Designing a minibinder against a Microbacterium winged helix-turn-helix protein

The surface that the binder covered was largely helical and rich in leucine. It belonged to a winged helix-turn-helix domain-containing protein from Microbacterium, and the sequence used may represent just one domain.

Target sequence: MPVYAVPSLSPEVERAINVLGANAARLAVLGFIARHPGSLVSEIAEGTGLAVGTVKIHVSALTALEVLDPDPAVSVPYADRRGRHTRYTARVDALTAHYRDLGKLLGLTK

Starting binder, 76 residues: SDDDARARYKRFLDIAHITFLFHPYQRENNNDSSSSSEEEELARRMFSVLAAMKRAYDAGDARAFLDILRRARAAS

Folding the sequences together gives this model.
């Protein structure tokens, strides 16, 4: 029974993760950021118990899925970042909209 | 090409899985009481469809993958 970065995890969610072949660590990273907007990789790693390198992989993947907002944006050249570390915020409204859109796409809602 | 189509199916599933799984996480983490019998039934049906699509994807069965989507849309 996991008690790391996910405060509560029902048996149904655990089964769904396993059946869908989803990445539980990636979901934990997203959940942490949703609870702590503007988090640094170091803060995410500390809060989830994951290694920094692992967190970097997950935030990169989540950014590519357009469910995170990096600040500064990925397109900002290194020289223009002025030595700032990237802070991540979850696009919770986008995730909610995607859930509703998924229901429609699959013919389960209007 | 077949490789391009498979990449699109993977991206679809990646987004679908994270959005489907994130929703119950957000509800549980925020002590949200929005769960109704209608929402639970929707989640069960969505899970069933996504699981079938995942199985088709893993098998490399693009026809089965698309047939599931077509049947779902026809039922709406």
């Amino acid at each position: 029974m996991p008690v790391y970065a996910v405060p509560s995890l029902s048996p149904e969610v655990e089964r769904a993760i396993n059946v869908l072949g989803a990445n539980a660590a990636r979901l934990a990273v997203l959940g942490f950021i949703a609870r702590h907007p503007g988090s640094l990789v170091s803060e995410i790693a500390e809060g989830t118990g994951l290694a920094v390198g692992t967190v970097k992989i997950h935030v990169s993947a989540l950014t590519a899925l357009e469910v995170l907002d990096p600040d500064p944006a990925v397109s900002v050249p290194y020289a223009d970042r002025r030595g700032r570390h990237t802070r991540y915020t979850a696009r919770v409204d986008a995730l909610t909209a995607h859930y509703r859109d998924l229901g429609k796409l699959l013919g389960l809602t209007k | 090409s077949d490789d391009d189509a498979r990449a699109r199916y993977k991206r679809f599933l990646d987004i679908a899985h994270i959005t489907f799984l994130f929703h119950p996480y957000q509800r549980e983490n925020n002590n949200d009481s929005s769960s109704s019998s209608e929402e639970e039934e929707l989640a069960r049906r969505m899970f069933s469809v996504l699981a079938a699509m995942k199985r088709a994807y893993d098998a490399g069965d693009a026809r089965a993958f698309l047939d599931i989507l077509r049947r779902a849309r026809a039922a709406s």

Binder helix 1 lay across target residues including L20, L27, L30, L65, L95 and L102. Helix 2 reached target L20 and the stretch from Y99 to T109, while helix 3 met target L105 and L106. All structures and binding effects here were inferred by computation, not observed. Each mutant was made from the best design so far, called the template, and compared with it.

1. A16V, T19Q and N29W changed helix 1 residues that had touched target L102, H98 and R35, respectively. The predicted interface was far worse than the template's. No reliable bound structure emerged, and the blame could not be assigned to any one substitution.

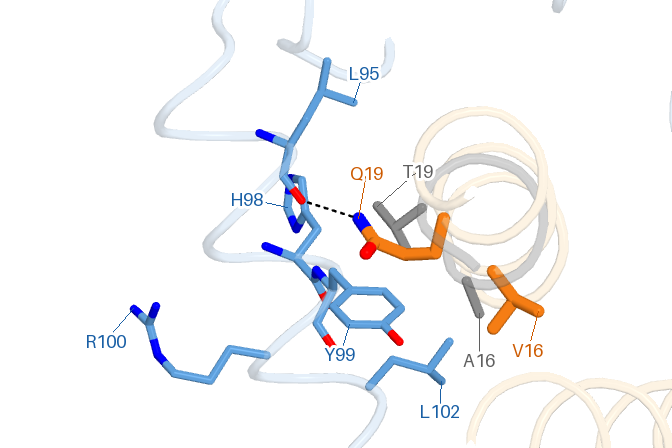
Binder T19Q and A16V are shown near target H98, Y99 and L102, with old side chains gray, new ones orange and target residues blue. Here and below, any dashes link polar atoms that lie close in one sampled model; a bond that most other predictions lack is treated as absent in the text.

2. I18T and F22K in helix 1 came with R45N in helix 2. Binder I18 had touched target L27, L30 and L62; F22, target L27, L30, A34 and L95; and R45, target L108. With these swapped in, the binder was predicted to end up far weaker. It could not be placed confidently, plausibly because polar groups now faced leucines that offered them no hydrogen bonds.

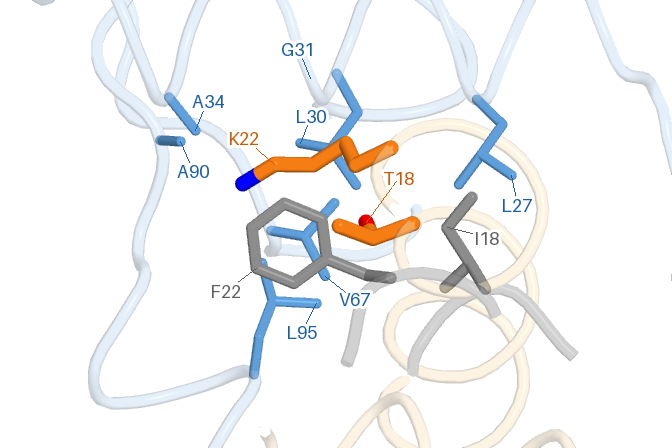
I18T and F22K are overlaid on the template's pose near target L27, L30 and L95.

3. F47W enlarged a helix 2 ring that had rested on target A16, V19 and L20. Against the template, its modelled binding was judged far worse. The model found no dependable pose, suggesting that tryptophan was too bulky for this spot.

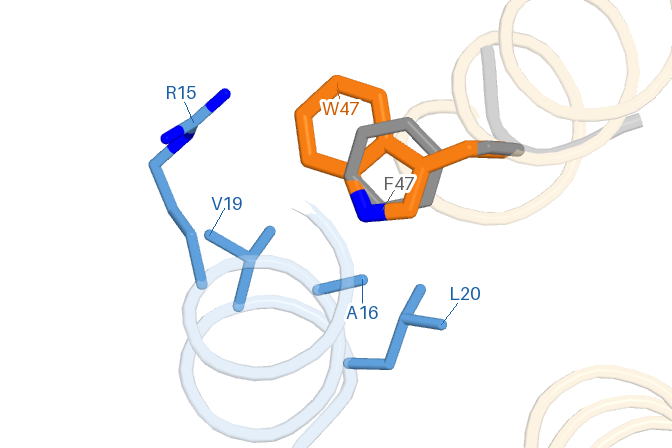
F47W is shown beside target A16, V19 and L20.

4. I15M, K54L and S76T were made together. Binder I15 in helix 1 had grazed target L65 and H98, K54 in helix 2 had touched target L20, and the terminal S76 had met target G107. The computed verdict was strongly unfavorable. Without a trustworthy structure, the cause remained unresolved.

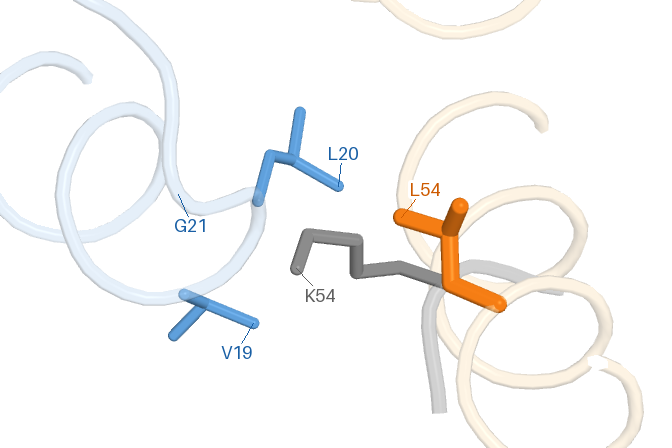
K54L is overlaid on the template's pose near target V19, L20 and G21.

5. F22W enlarged the helix 1 ring seated among target L27, L30, A34 and L95. Its interface was predicted to be worse than the template's. Tryptophan kept the last three partners but exchanged target L27 for G31 and V92. Binder L21 lost target L20, while binder Y25 gained target P7. The larger ring may have nudged the helix out of its best fit.

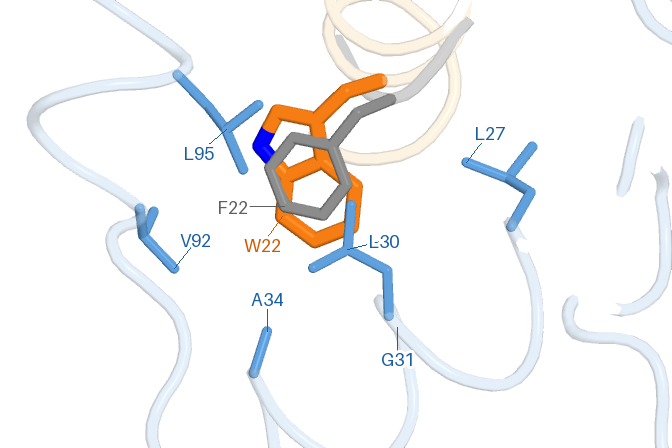
F22W is shown among target L27, L30, G31, A34, V92 and L95.

6. H17S, T19I and F47L replaced residues that had touched, in turn, target L20, target H98, and target A16, V19 and L20. With these in place, the mutant was expected to bind much like the template, which was retained. Binder S17 kept target L20, I19 added target Y99 and L102, and L47 released target V19. Binder I18 lost target L27, L30 and L62, so gains and losses may have cancelled.

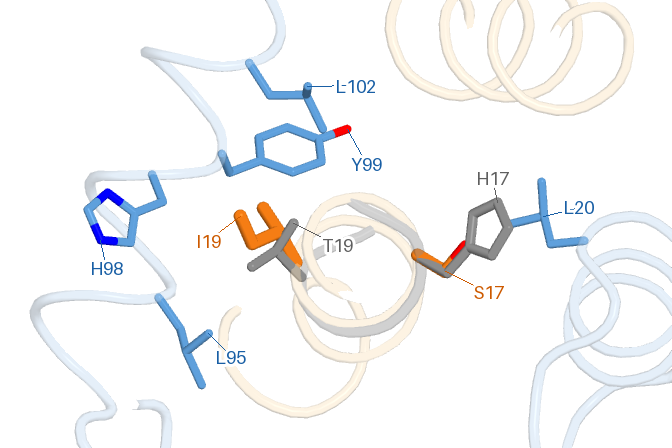
T19I and H17S are shown with target L20, H98, Y99 and L102.

7. F22L removed the aromatic ring that had contacted target L27, L30, A34 and L95. This mutant's computed binding was judged far worse than the template's. No convincing complex formed in the model. Because leucine is also hydrophobic, the site probably depended on phenylalanine's size and flat shape.

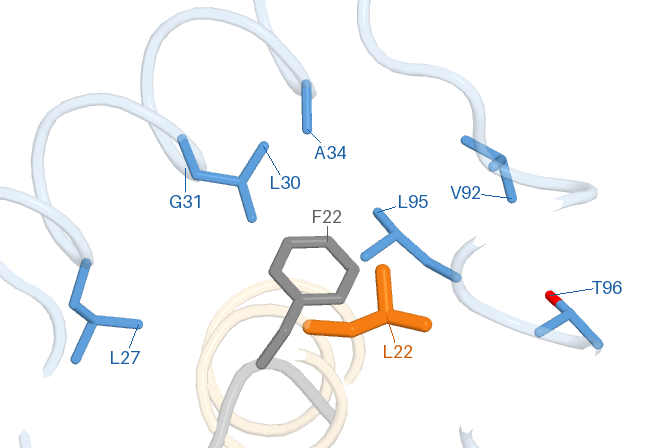
F22L is shown among target L27, L30, A34 and L95.

8. L50R replaced a helix 2 leucine that had leaned on target L106. The predicted verdict on binding was strongly unfavorable. The pose became uncertain, perhaps because a charged side chain was costly to bury in nonpolar surroundings.

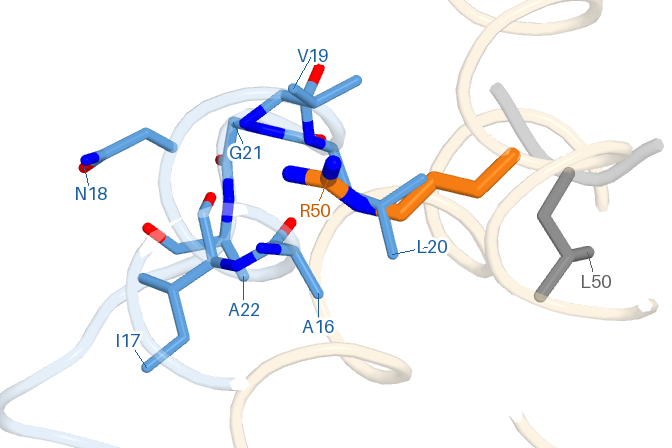
L50R is overlaid on the template's pose near target A16, V19 and L20.

9. F47L, now alone, shrank the helix 2 side chain that had met target A16, V19 and L20. The predicted interface was better than the template's, and this mutant became the template. Leucine kept target A16 and L20. Binder R73 gained a hydrogen bond to the backbone of target L105, although binder F20 and L21 lost their packing against target L20. Taken with F47W, this suggested that a smaller side chain let the helices settle more comfortably. It also implied that the other substitutions in mutant 6 had together offset a benefit.

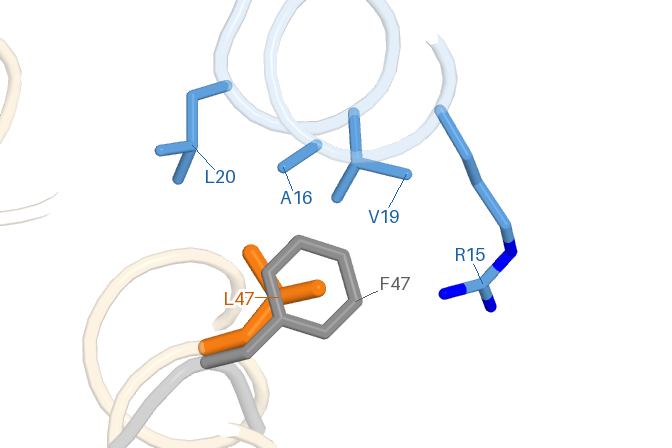
F47L is shown beside target A16, V19 and L20.

10. L13Y altered a helix 1 residue with no lasting target contact. With tyrosine swapped in, the binder came out far weaker in the prediction. Y13 touched target L20 and hydrogen-bonded to its backbone, and binder F20 and L21 regained that leucine. However, binder P24, Y25 and L50 lost target V13, G31 and L106, respectively. A local gain had apparently disturbed the wider fit.

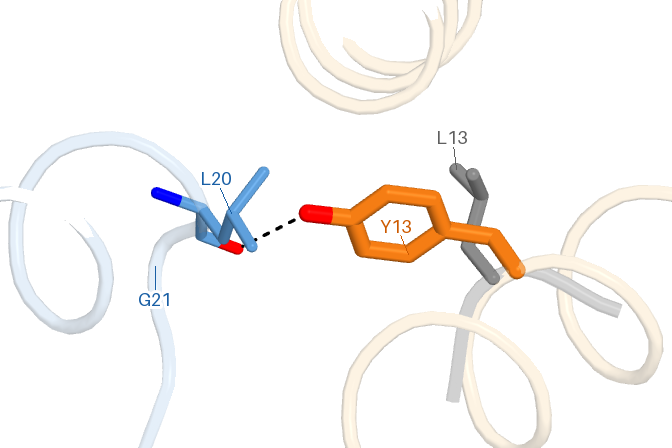
L13Y is shown beside target L20 and G21.

11. F20N, A43V and R73I changed one residue in each helix. Binder F20 had brushed target A16, L20 and Y99, A43 had brushed target Y99, and R73 had hydrogen-bonded to target L105. Modelled binding was judged far worse than the template's, and no pose was reliable. Isoleucine could not supply that hydrogen bond, but disturbed packing within the binder was also possible.

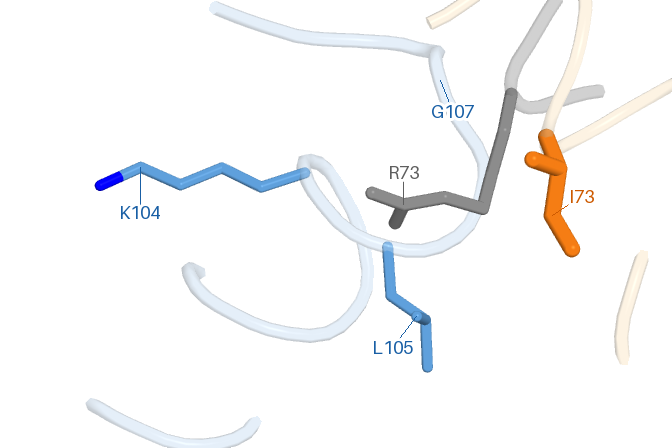
R73I is overlaid on the template's pose near target K104, L105 and G107.

12. D14E, F22L and V49T replaced residues that had contacted, in turn, target L65, target L30, A34 and L95, and target L106. The computed verdict was heavily unfavorable. The binder had no well-defined placement. F22L, damaging by itself in mutant 7, may have been sufficient cause.

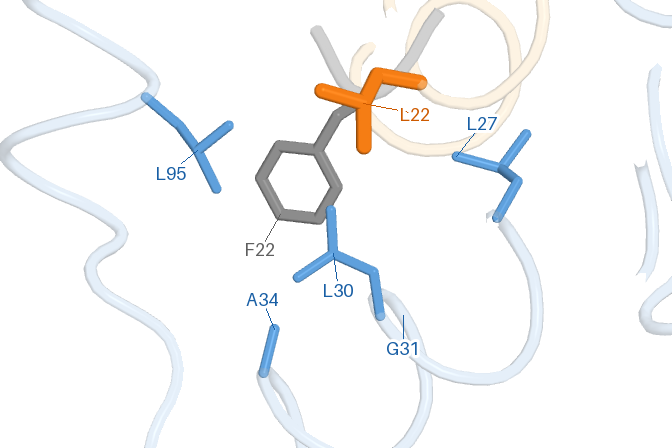
F22L is overlaid on the template's pose near target L30, A34 and L95.

13. H17L, F22L and L50F altered residues that had touched, in turn, target L20, target L30, A34 and L95, and target L106. The interface was predicted to be far poorer than the template's. Again no credible pose emerged, and F22L probably masked whatever the other two substitutions did.

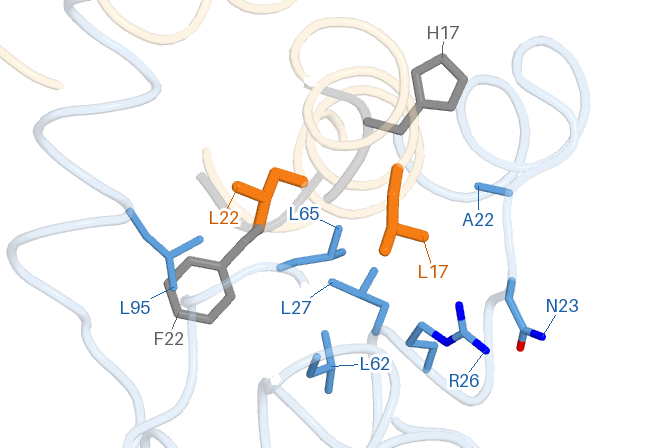
F22L and H17L are overlaid on the template's pose near target R26, L27 and L95.

14. I15E, T19W and E28Q all lay in helix 1. Binder I15 had touched target L65, T19 had touched target H98 and Y99, and E28 had lacked a steady partner. With these swapped in, the binder was expected to be far weaker. Its position was unresolved. An acid beside a leucine or crowding by tryptophan could have contributed, but neither was tested alone.

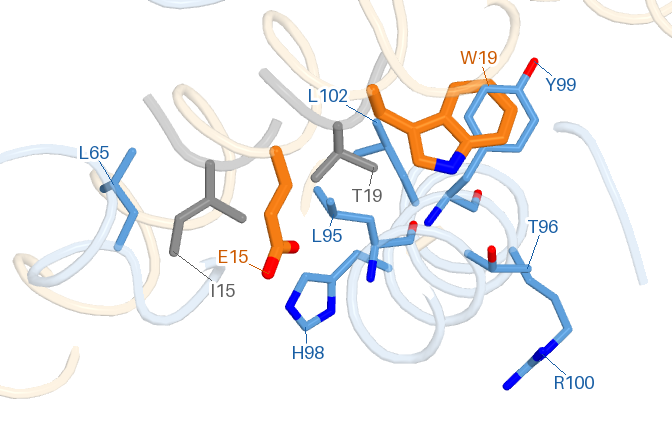
T19W and I15E are overlaid on the template's pose near target L65, H98 and Y99.

15. H17T in helix 1 came with V49L and M53L in helix 2. Binder H17 had touched target L20, while V49 had rested on target L106 and M53 had only grazed it. Predicted binding was judged better than the template's, and all three were carried forward. Binder T17 and L53 kept the old contacts, L49 added target L108, and L50 shifted from target L106 to L102. The longer reach at position 49 was a plausible contributor, though it was not isolated.

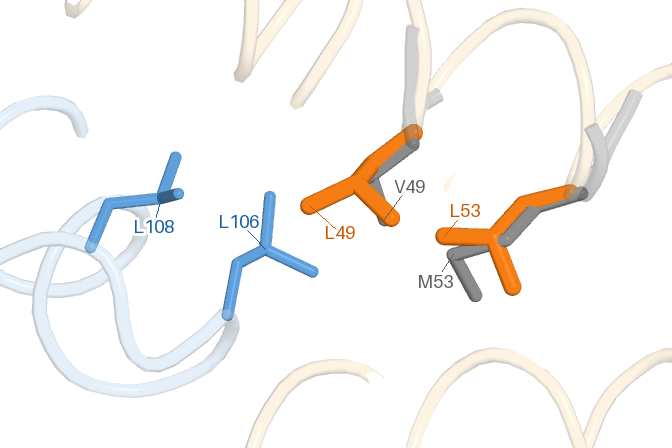
V49L and M53L are shown with target L106 and L108.

16. I15L, P24L and Y25L placed leucines along helix 1. Binder I15 had touched target L65 and H98; P24, target V13; and Y25, target L9 and G31. The computed verdict was favorable, making this the template. Binder L15 kept target H98, L24 only skimmed the surface, and L25 met target L27. Binder R11 gained target L65, and L42 gained target Y99. Removing proline may have steadied the helix, but the credit belonged to the set.

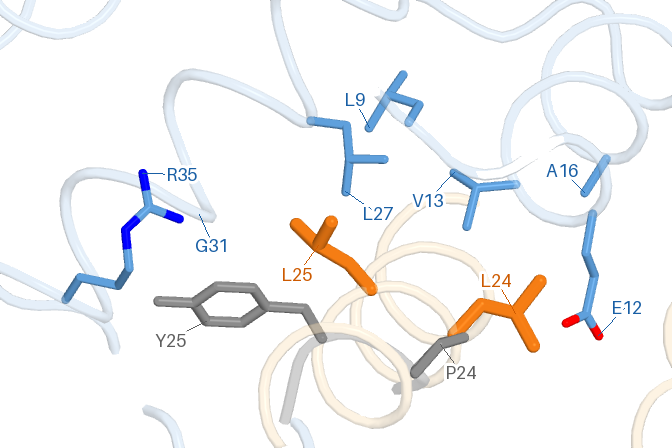
Y25L and P24L are shown with target L9, V13, L27 and G31.

17. H23R, E28A and R73A changed polar residues in helices 1 and 3. Binder H23 had touched target Y99, E28 had hydrogen-bonded to target S10 and touched V13, and R73 by now only grazed target L105 to G107. The predicted interface was about equal to the template's, so the template stayed. Binder R23 kept target Y99, the alanines made little contact, and K54 lost target L20. The hydrogen bond to target S10 therefore seemed dispensable in this combination.

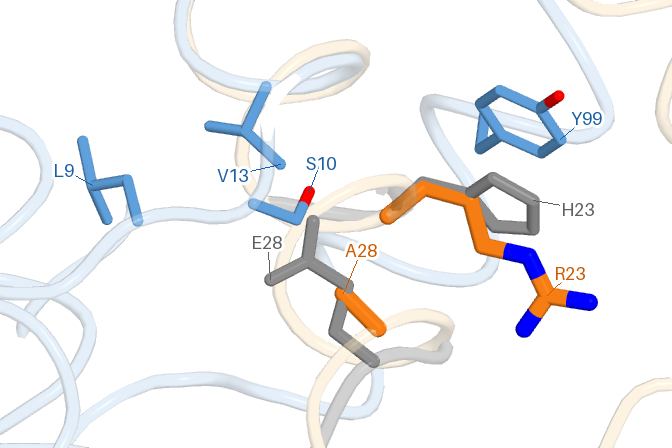
E28A and H23R are shown with target S10, V13 and Y99.

18. L15R, L49I and A51S were combined. Binder L15 had touched target H98, L49 had touched target L106 and L108, and A51 had brushed target V19 and L20. After the swaps, the mutant was expected to bind about like the template, and it was not adopted. All three positions kept their partners, although binder R11 lost target L65. Arginine's long nonpolar stem may have stood in for leucine.

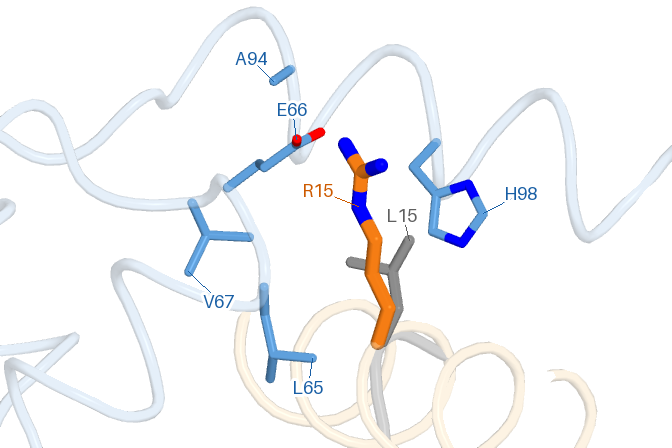
L15R is shown near target L65, E66 and H98.

19. F20I, L24K and K54L spanned helices 1 and 2. Binder F20 had grazed target A16, L20 and Y99, L24 had grazed target E12, V13 and A16, and K54 had touched target L20. Modelled binding was judged worse than the template's. Binder I20 met target Y99 and L102, K24 reached target P7 to L9 and hydrogen-bonded to the S8 backbone, and L54 added target A16 and I17. Other contacts appeared along helix 1, but binder L21 lost target A16, E28 its bond to target S10, and L42 target Y99. The new contacts may have come at the price of a poorer overall seating.

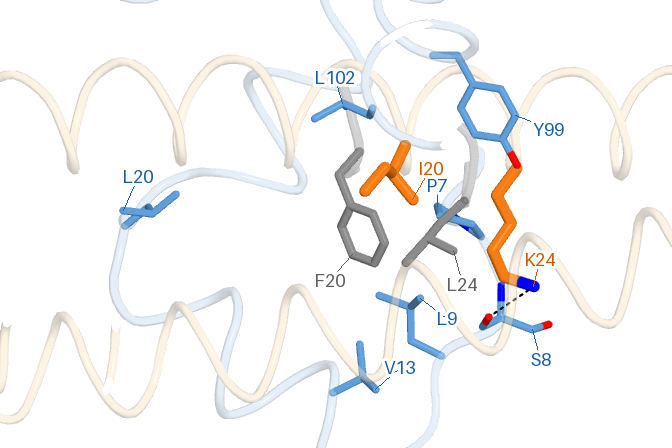
L24K and F20I are shown with target P7, S8, L9, Y99 and L102.

The best design was mutant 16, predicted to bind far better than the start and modelled with a confident interface. It carried I15L, H17T, P24L, Y25L, F47L, V49L and M53L.

Final sequence: SDDDARARYKRFLDLATITFLFHLLQRENNNDSSSSSEEEELARRMLSLLAALKRAYDAGDARAFLDILRRARAAS

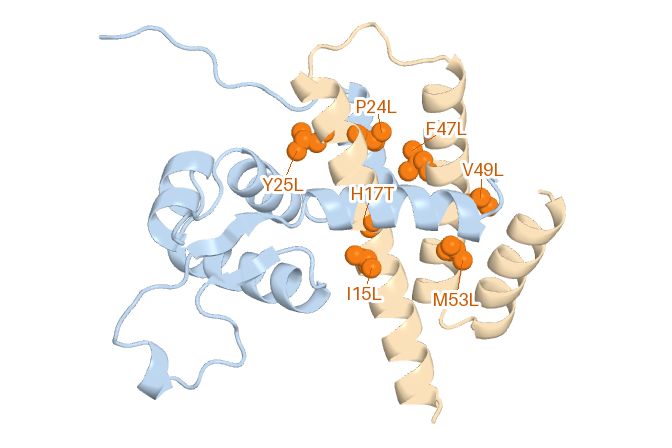
The final complex is shown with the target pale blue, the binder pale orange and side chains that differ from the start as orange spheres.

Overall, the predictions favored a hydrophobic face with carefully sized side chains. On helix 1, binder F12, I18, L21 and F22 covered the target's leucine-rich surface, while R11 hydrogen-bonded to the backbone of target A64 and formed a salt bridge with target E66. On helix 2, binder M46, L47 and L49 covered target L20 and the region from Y99 to L108.

The clearest predicted preferences were phenylalanine at binder position 22 and leucine at 47. Leucines at 15, 24, 25, 49 and 53 and threonine at 17 were favored only as groups, and positions 15, 23, 28, 49, 51 and 73 tolerated some variation. The predictions argued against tryptophan at 22 or 47, leucine at 22, arginine at 50 and tyrosine at 13, and they favored preserving the fit of the whole face over adding contacts at one spot.